# Editing a nanobody against a PIN domain nuclease

The target is a PIN domain nuclease from a toxin-antitoxin system of the Bacteroidota/Chlorobiota group.

Target sequence: MPFLLDTHTFIWFINGDPNLPKGVIKEIQSLKNQCFISIASIWEIAIKSKLGKLSFSGGFDKLEEFLTENQIEILPITFNHIQTLNELDFQHRDPFDRILIAQGISEKITILTMDQNFKLYNVTVLW

Starting nanobody sequence: EVQLVESGGGLVQAGGSLRLSCVASGITFSMYLMAWYRQPPGNERDWVATISRRTTMYADSVKGRFTVSRDNAKNTLYLQMNSLEPEDTATYYCWDTSNRIWGQGTLVTVSS

Predicted starting complex, target first:
Amino acid sequence: MPFLLDTHTFIWFINGDPNLPKGVIKEIQSLKNQCFISIASIWEIAIKSKLGKLSFSGGFDKLEEFLTENQIEILPITFNHIQTLNELDFQHRDPFDRILIAQGISEKITILTMDQNFKLYNVTVLW
Amino acid sequence: EVQLVESGGGLVQAGGSLRLSCVASGITFSMYLMAWYRQPPGNERDWVATISRRTTMYADSVKGRFTVSRDNAKNTLYLQMNSLEPEDTATYYCWDTSNRIWGQGTLVTVSS
């Protein structure tokens, strides 16, 4: 089953954060599933790292290796994703969340997210 | 039942080194994510480092000074701590992310 990690879920996976539910970890680590991280989430991480709002450093250089080891693929942004984004209701201000939602709708991918605001949109979420 | 037992803590002078160990019993360490956390006196637990098979990630405060590794044959996770500072004083915990299990902790005290 394909899954798209939101940015917080991915950071929690990197940290081994106790807030990440066992069921979510199991889905990410399962060989039966295809997991993605959006290029938009990578961009958001880069911004937070530069602003000093991220708890790990030098880890950005290690992200690609980490993704490969954990079989997490980068999902690029396509024109179709932007078309879907342009049609979204403006109920949510975060541009990174909005593009993730658009990608989830367009690709019909379930988003692994704790954020209840994702449920306001026509996208499947799991937590 | 899975248990994690940390050891190797103690009192060390600033600039010194310590090597912590975390031994797991009751499970096989395969396809899982392990981390070190620390709890300074009177504070919350802070992330220190993560290891995924071979890839390691570190908190800003410890990068370049601490190294995480593991020996799967011994079911043991290690934290090599060099150039210790008084700010590194904390109880150190290993954390098994997949099984959601904490160890009991080992106290590290770094004196000036």
């Amino acid at each position: 089953m394909p899954f798209l990690l939101d940015t917080h879920t991915f950071i929690w996976f990197i940290n081994g954060d106790p807030n990440l539910p066992k069921g979510v970890i199991k889905e990410i680590q399962s060989l039966k599933n295809q997991c993605f991280i959006s290029i938009a989430s990578i961009w958001e991480i880069a911004i937070k790292s530069k602003l000093g709002k991220l708890s790990f450093s030098g880890g950005f250089d290690k992200l690609e290796e980490f993704l490969t080891e954990n079989q997490i693929e980068i999902l690029p942004i396509t024109f179709n994703h932007i078309q879907t984004l342009n049609e979204l209701d403006f109920q949510h201000r975060d541009p990174f969340d909005r593009i993730l939602i658009a990608q989830g709708i367009s690709e019909k991918i379930t988003i692994l997210t704790m954020d209840q605001n994702f449920k306001l949109y026509n996208v499947t979420v799991l937590w | 039942e899975v248990q994690l037992v940390e050891s190797g803590g103690g009192l060390v002078q600033a600039g010194g080194s310590l090597r912590l160990s975390c031994v797991a019993s009751g499970i096989t360490f395969s396809m899982y994510l392990m981390a070190w956390y620390r709890q300074p006196p009177g504070n919350e637990r802070d992330w220190v480092a993560t290891i995924s098979r071979r890839t390691t990630m570190y908190a800003d405060s410890v990068k370049g000074r601490f190294t995480v590794s593991r020996d799967n044959a011994k079911n043991t996770l290690y934290l090599q701590m060099n150039s210790l500072e008084p700010e590194d004083t904390a109880t150190y915990y290993c954390w098994d992310t997949s099984n959601r299990i904490w160890g009991q902790g080992t106290l590290v005290t770094v004196s000036s």

The target site includes a stretch from Phe13 to Gln29, a loop from Leu54 to Gly59, and a helix bearing Phe66 among the polar Glu65, Glu69 and Asn70. Numbering runs sequentially along each chain and follows no antibody scheme. All structures and outcomes here come from computation, not measurement.

Each step edits the parent, the best nanobody so far.

## Step 1: Isoleucine in place of Ser52

Ser52, in the binding loop CDR2, rests against target Phe66 and hydrogen-bonds to target Asn70. Is a colleague right to expect weaker binding with isoleucine?

Result: Yes, predicted binding is weaker, and the parent stays. No reliable pose emerges, but isoleucine's side chain cannot hydrogen-bond and may be too bulky.

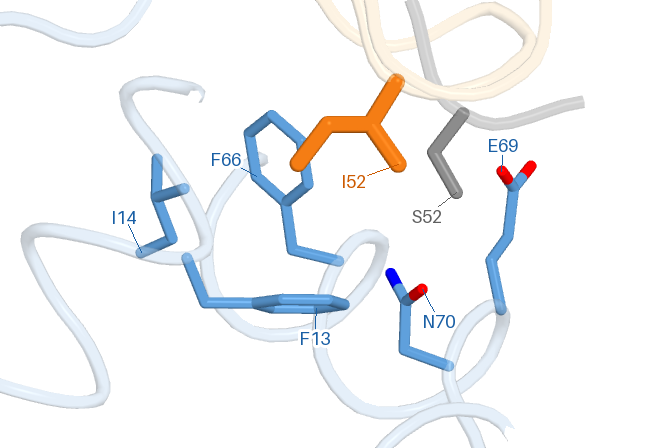
Isoleucine in place of Ser52, with the old side chain gray, the new one orange, and target residues including Phe66 and Asn70 blue. The close-ups each come from a single predicted structure, whose polar contacts are dashed; the text follows the consensus of the predictions, so the two can differ.

## Step 2: Glutamine in place of Ala59, valine in place of Thr97

Ala59 in CDR2 grazes target Ser55 and Phe56, while Thr97 in CDR3 lies against target Gly16 and Ile25. True or false: this pair weakens predicted binding.

Result: False, it becomes far stronger, and both edits carry forward. Gln59 only brushes target Ser55, and Val97 touches target Gly16. These contacts neither explain the gain nor show which edit supplies it.

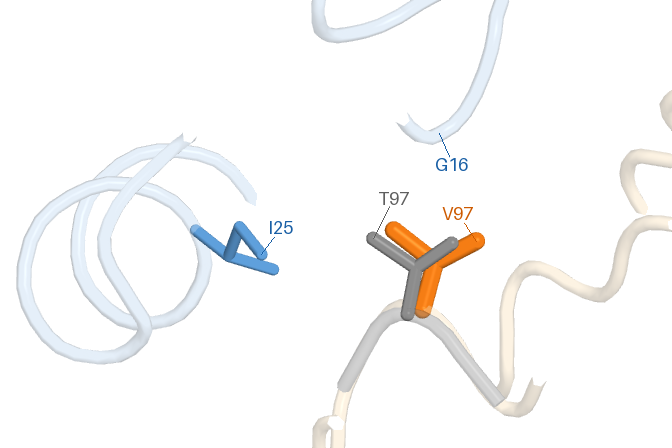
Valine in place of Thr97, beside target Gly16 and Ile25.

## Step 3: Glycine in place of Arg53, phenylalanine in place of Val97

Arg53 in CDR2 scarcely reaches target Glu69, and Val97 sits against target Gly16. Is the pair beneficial, detrimental or neutral?

Result: Strongly detrimental in the prediction, so both edits are dropped. The pose is uncertain. Glycine might loosen CDR2, or the phenylalanine ring might crowd the target backbone.

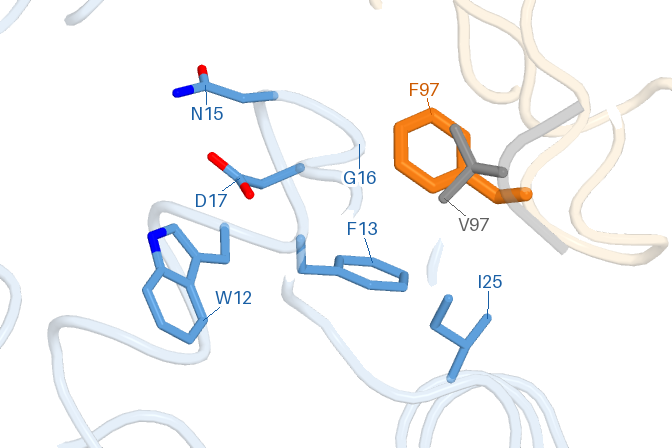
Phenylalanine in place of Val97, laid onto the parent's pose near target Phe13, Gly16 and Ile25.

## Step 4: Asparagine in place of Ser52, glutamine in place of Met57

In this parent, Ser52 hydrogen-bonds to target Glu69 and Asn70. Met57, also in CDR2, nestles among target Ile14, Phe56, Gly59 and Lys62. Does the pair bind more poorly, as a colleague suspects?

Result: Yes, predicted binding is far poorer, with no dependable pose, and the parent stays. A polar amide may suit methionine's greasy surroundings badly, or asparagine may upset serine's bonds.

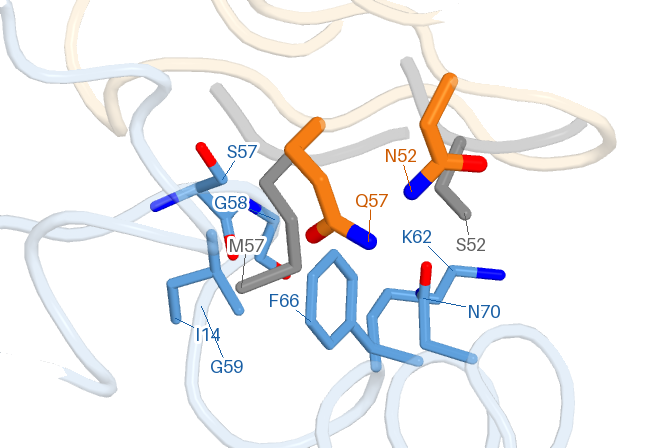
Asparagine in place of Ser52 and glutamine in place of Met57, near target Ile14, Phe66 and Asn70.

## Step 5: Asparagine in place of Thr55

Thr55 in CDR2 hydrogen-bonds to target Glu65 and Glu69 and leans on target Phe66. True or false: asparagine makes a weaker binder.

Result: True, it is modelled as far weaker and is discarded. The binder cannot be placed reliably. Threonine probably suits this spot by offering both a hydroxyl for the acids and a methyl for packing.

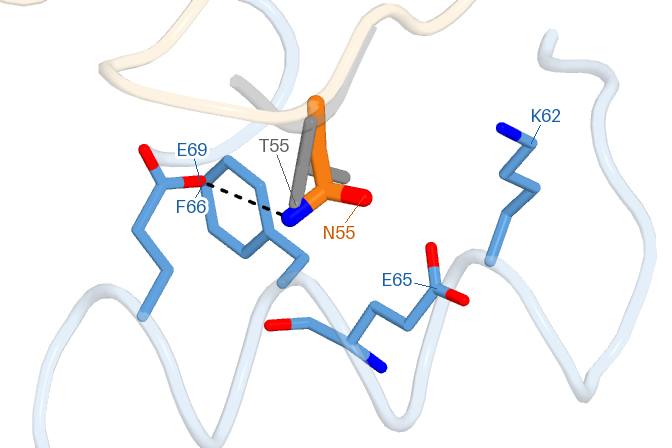
Asparagine in place of Thr55, beside target Glu65, Phe66 and Glu69.

## Step 6: Serine in place of Val97, glutamine in place of Arg100

Val97 touches target Gly16. Arg100 in CDR3 hydrogen-bonds to the target backbone at Pro18 and Leu20 and lies along target Lys22 and Ile25. Which label fits: beneficial, detrimental or neutral?

Result: Detrimental, with a large predicted loss, and the parent stays. No trustworthy pose appears, and this step alone cannot separate losing valine's nonpolar surface from losing arginine's charge.

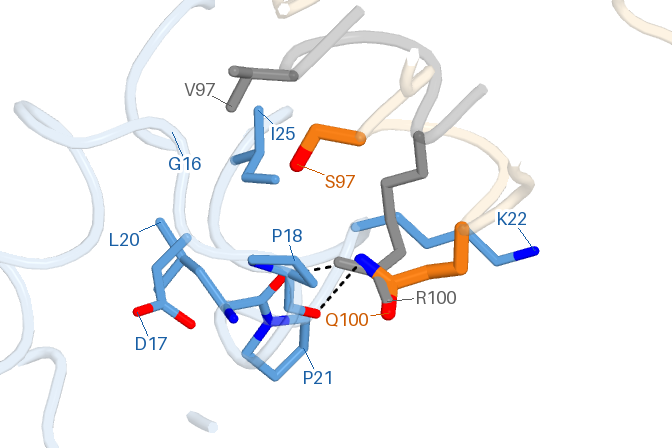
Serine in place of Val97 and glutamine in place of Arg100, near target Gly16, Pro18 and Leu20.

## Step 7: Isoleucine in place of Arg100

Here Arg100, with its bonds to the target backbone, changes alone. A colleague expects poorer binding. Do you agree?

Result: Your colleague is right: computed binding is far poorer, and the edit is dropped. The pose is unresolved, but a branched hydrocarbon cannot donate a hydrogen bond, which plausibly matters here.

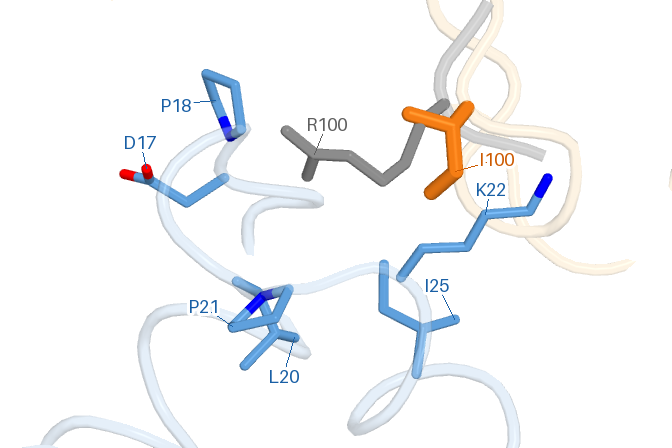
Isoleucine in place of Arg100, near target Pro18, Leu20 and Lys22.

## Step 8: Valine in place of Trp95

Trp95 in CDR3 hydrogen-bonds to the backbone of target Gly16 and rests on target Pro18. True or false: valine weakens binding.

Result: False; predicted binding barely shifts, and the parent stays. Val95 holds no lasting target contact, and binder Tyr37 loses touch with target Pro18. However, binder Met57 gains target Leu63 and Phe66, and binder Arg100 settles against target Pro18, perhaps compensating.

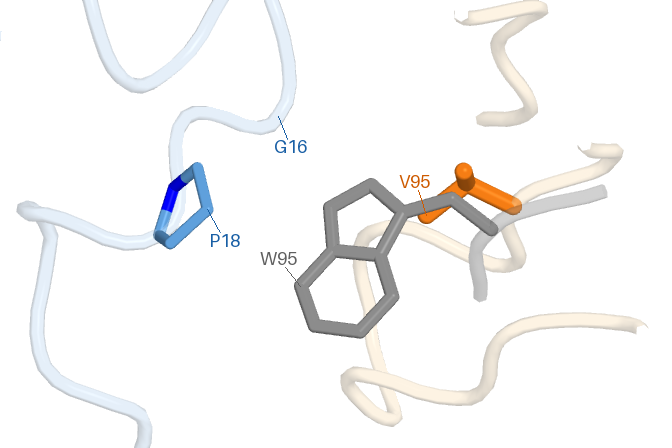
Valine in place of Trp95, beside target Gly16 and Pro18.

## Step 9: Proline in place of Leu33

Leu33 in CDR1 presses against target Phe13 and Phe66. Is proline beneficial, detrimental or neutral?

Result: Detrimental, by a wide predicted margin, so leucine stays. No convincing pose forms. Proline probably falls short of the two rings, and its lack of a backbone NH may disturb the fold.

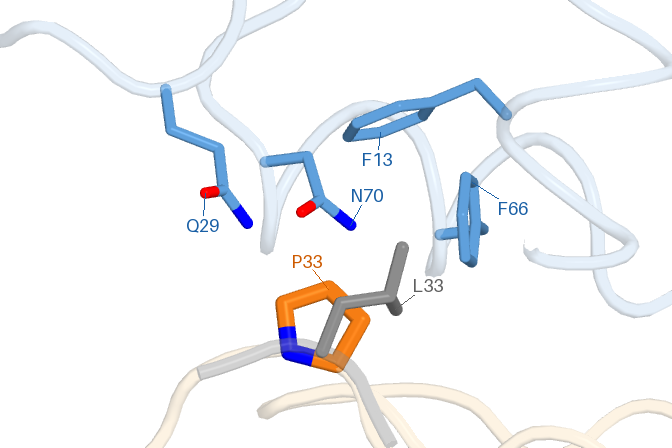
Proline in place of Leu33, laid onto the parent's pose near target Phe13 and Phe66.

## Step 10: Tyrosine in place of Thr50

Thr50 in CDR2 touches target Ile14 and hydrogen-bonds to its backbone. Is a colleague right that tyrosine binds more poorly?

Result: Yes, far more poorly in the model, and threonine stays. The pose is unreliable, but a large ring probably cannot fit so near the target backbone.

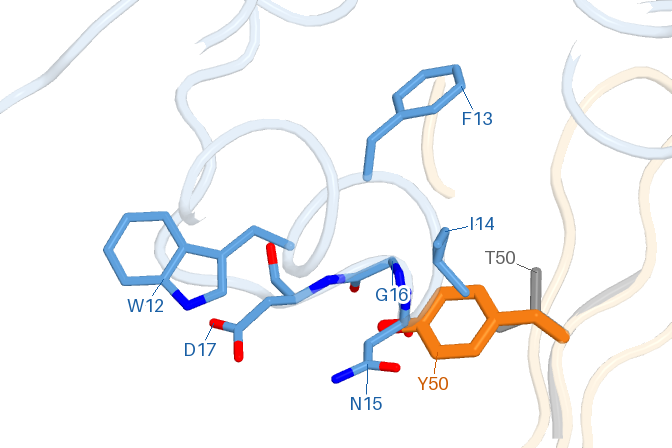
Tyrosine in place of Thr50, laid onto the parent's pose near target Ile14 and Asn15.

## Step 11: Glutamine in place of Arg100

Arg100 still bonds to the target backbone at Pro18 and Leu20. True or false: glutamine alone makes a weaker binder.

Result: False, predicted binding strengthens, and this becomes the parent. Gln100 keeps the bond to target Leu20 and the packing against target Lys22 and Ile25, while binder Asp60 gains contact with target Phe56. Unlike isoleucine, glutamine donates hydrogen bonds, so this position seems to need a donor more than a charge. The loss in step 6 now points to Ser97.

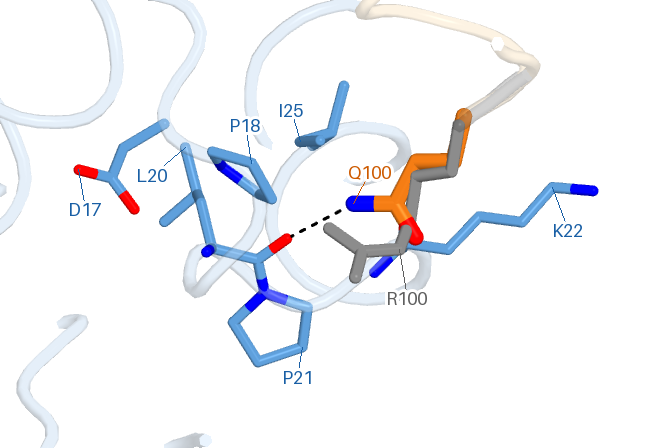
Glutamine in place of Arg100, near target Leu20, Lys22 and Ile25.

## Step 12: Serine in place of Arg54

Arg54 in CDR2 forms a salt bridge with target Glu69 in the starting design, but in the parent it bonds only through its backbone. Choose a label for serine: beneficial, detrimental or neutral.

Result: Beneficial in the prediction, and the edit carries forward. Ser54 bonds to target Glu69 through both backbone and hydroxyl, and the backbone of binder Arg53 joins in. The short side chain may let the loop cup the carboxylate more closely.

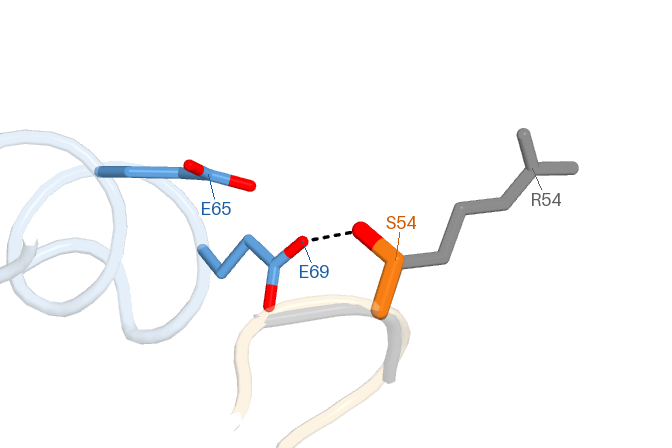
Serine in place of Arg54, beside target Glu65 and Glu69.

## Step 13: Alanine in place of Gln59

Gln59 only skims target Ser55. A colleague thinks restoring alanine weakens binding. What is your view?

Result: Your colleague is right: modelled binding weakens, so glutamine stays. Alanine also skims target Ser55, but binder Arg53 loses its bond to target Glu69, and binder Asp60 its packing against target Phe56. Glutamine seems to help indirectly, perhaps by positioning nearby residues.

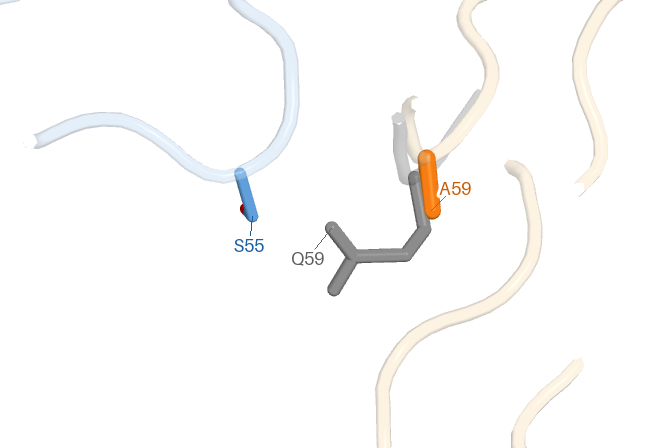
Alanine in place of Gln59, beside target Ser55.

## Step 14: Asparagine in place of Tyr32, leucine in place of Val97

Tyr32 in CDR1 lightly brushes target Gln29, and Val97 meets target Gly16. True or false: the pair weakens binding.

Result: True, computed binding falls, and the parent stays. Asn32 has no stable target contact, while Leu97 reaches target Phe13, Gly16 and Ile25. Extra contact is no guarantee of improvement: leucine may crowd the site, or tyrosine may have supported its own loop.

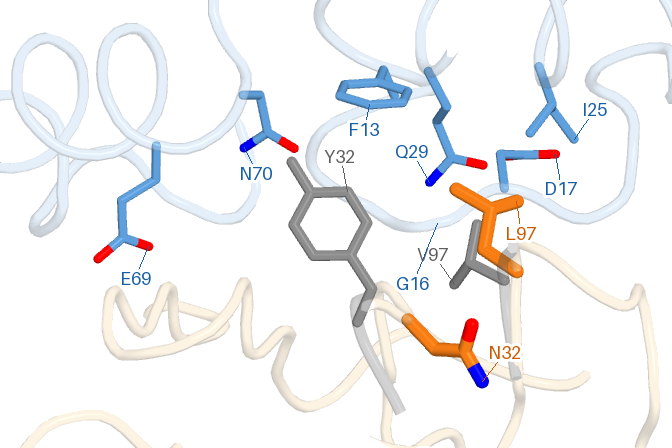
Asparagine in place of Tyr32 and leucine in place of Val97, near target Phe13, Gly16, Ile25 and Gln29.

## Step 15: Valine in place of Arg53

Arg53 bonds to target Glu69 through its backbone. Is valine beneficial, detrimental or neutral?

Result: Detrimental, with a large predicted drop, so arginine stays. Val53 touches target Glu69 without that bond. Valine may alter the loop's shape, and arginine's positive charge may also suit the acidic target helix.

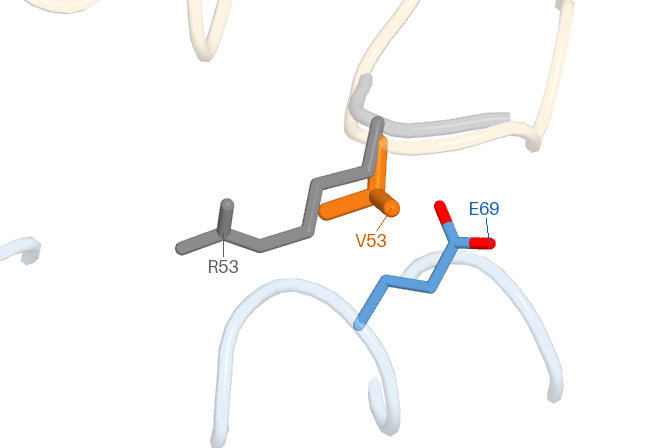
Valine in place of Arg53, beside target Glu69.

## Step 16: Valine in place of Thr50, leucine in place of Arg53

Thr50 bonds to the backbone of target Ile14, and Arg53's backbone bonds to target Glu69. Would you join a colleague in expecting poorer binding?

Result: Yes, predicted binding is far poorer, and neither edit is kept. No firm pose emerges. Valine mimics threonine's shape without its hydroxyl, and leucine removes a charge; either could be responsible.

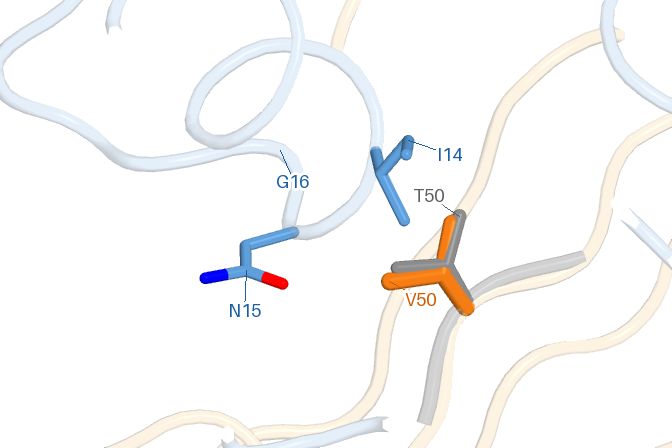
Valine in place of Thr50, laid onto the parent's pose near target Ile14, Asn15 and Gly16.

## Step 17: Alanine in place of Ser52, histidine in place of Thr55

Both residues touch target Phe66, and between them they hydrogen-bond to target Glu65, Glu69 and Asn70. True or false: the pair makes a weaker binder.

Result: True, it is predicted to be far weaker, and the parent stays. The pose is in doubt, but losing either hydroxyl or adding histidine's bulk could disrupt this polar network.

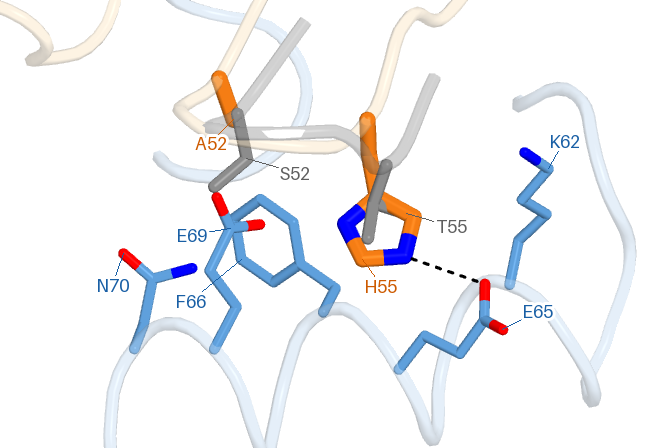
Alanine in place of Ser52 and histidine in place of Thr55, near target Glu65, Phe66, Glu69 and Asn70.

## What this target wants

The best design comes from step 12. It has serine in place of Arg54, glutamine in place of Ala59, valine in place of Thr97 and glutamine in place of Arg100. It is predicted to bind far better than the start, with a confidently modelled interface.

Final sequence: EVQLVESGGGLVQAGGSLRLSCVASGITFSMYLMAWYRQPPGNERDWVATISRSTTMYQDSVKGRFTVSRDNAKNTLYLQMNSLEPEDTATYYCWDVSNQIWGQGTLVTVSS

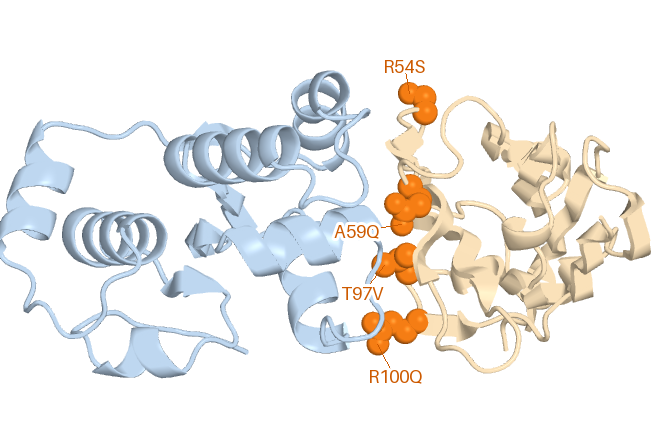
The final complex, with the target pale blue, the binder pale orange, and side chains that differ from the start as orange spheres.

Against the target helix around Glu69, the predictions favor small hydroxyl side chains at binder positions 52, 54 and 55, with Arg53 retained. Beside the target's aromatic rings they favor the nonpolar Leu33 and probably Met57 of the binder. Along the target backbone they favor hydrogen-bond donors, a compact Thr50 and a longer Gln100. Binder Gln59 helps despite little direct contact, and valine is the best-supported choice at position 97.

The binder's framework residues Tyr37, Trp47, Asp60, Lys63 and Trp102, along with Ser98 in CDR3, also contact the target but remain untested, while Trp95 can give way to valine with little predicted change.

The predictions argue against bulk at binder positions 50 and 52, proline at 33, valine at 53, asparagine at 55, serine at 97 and isoleucine at 100.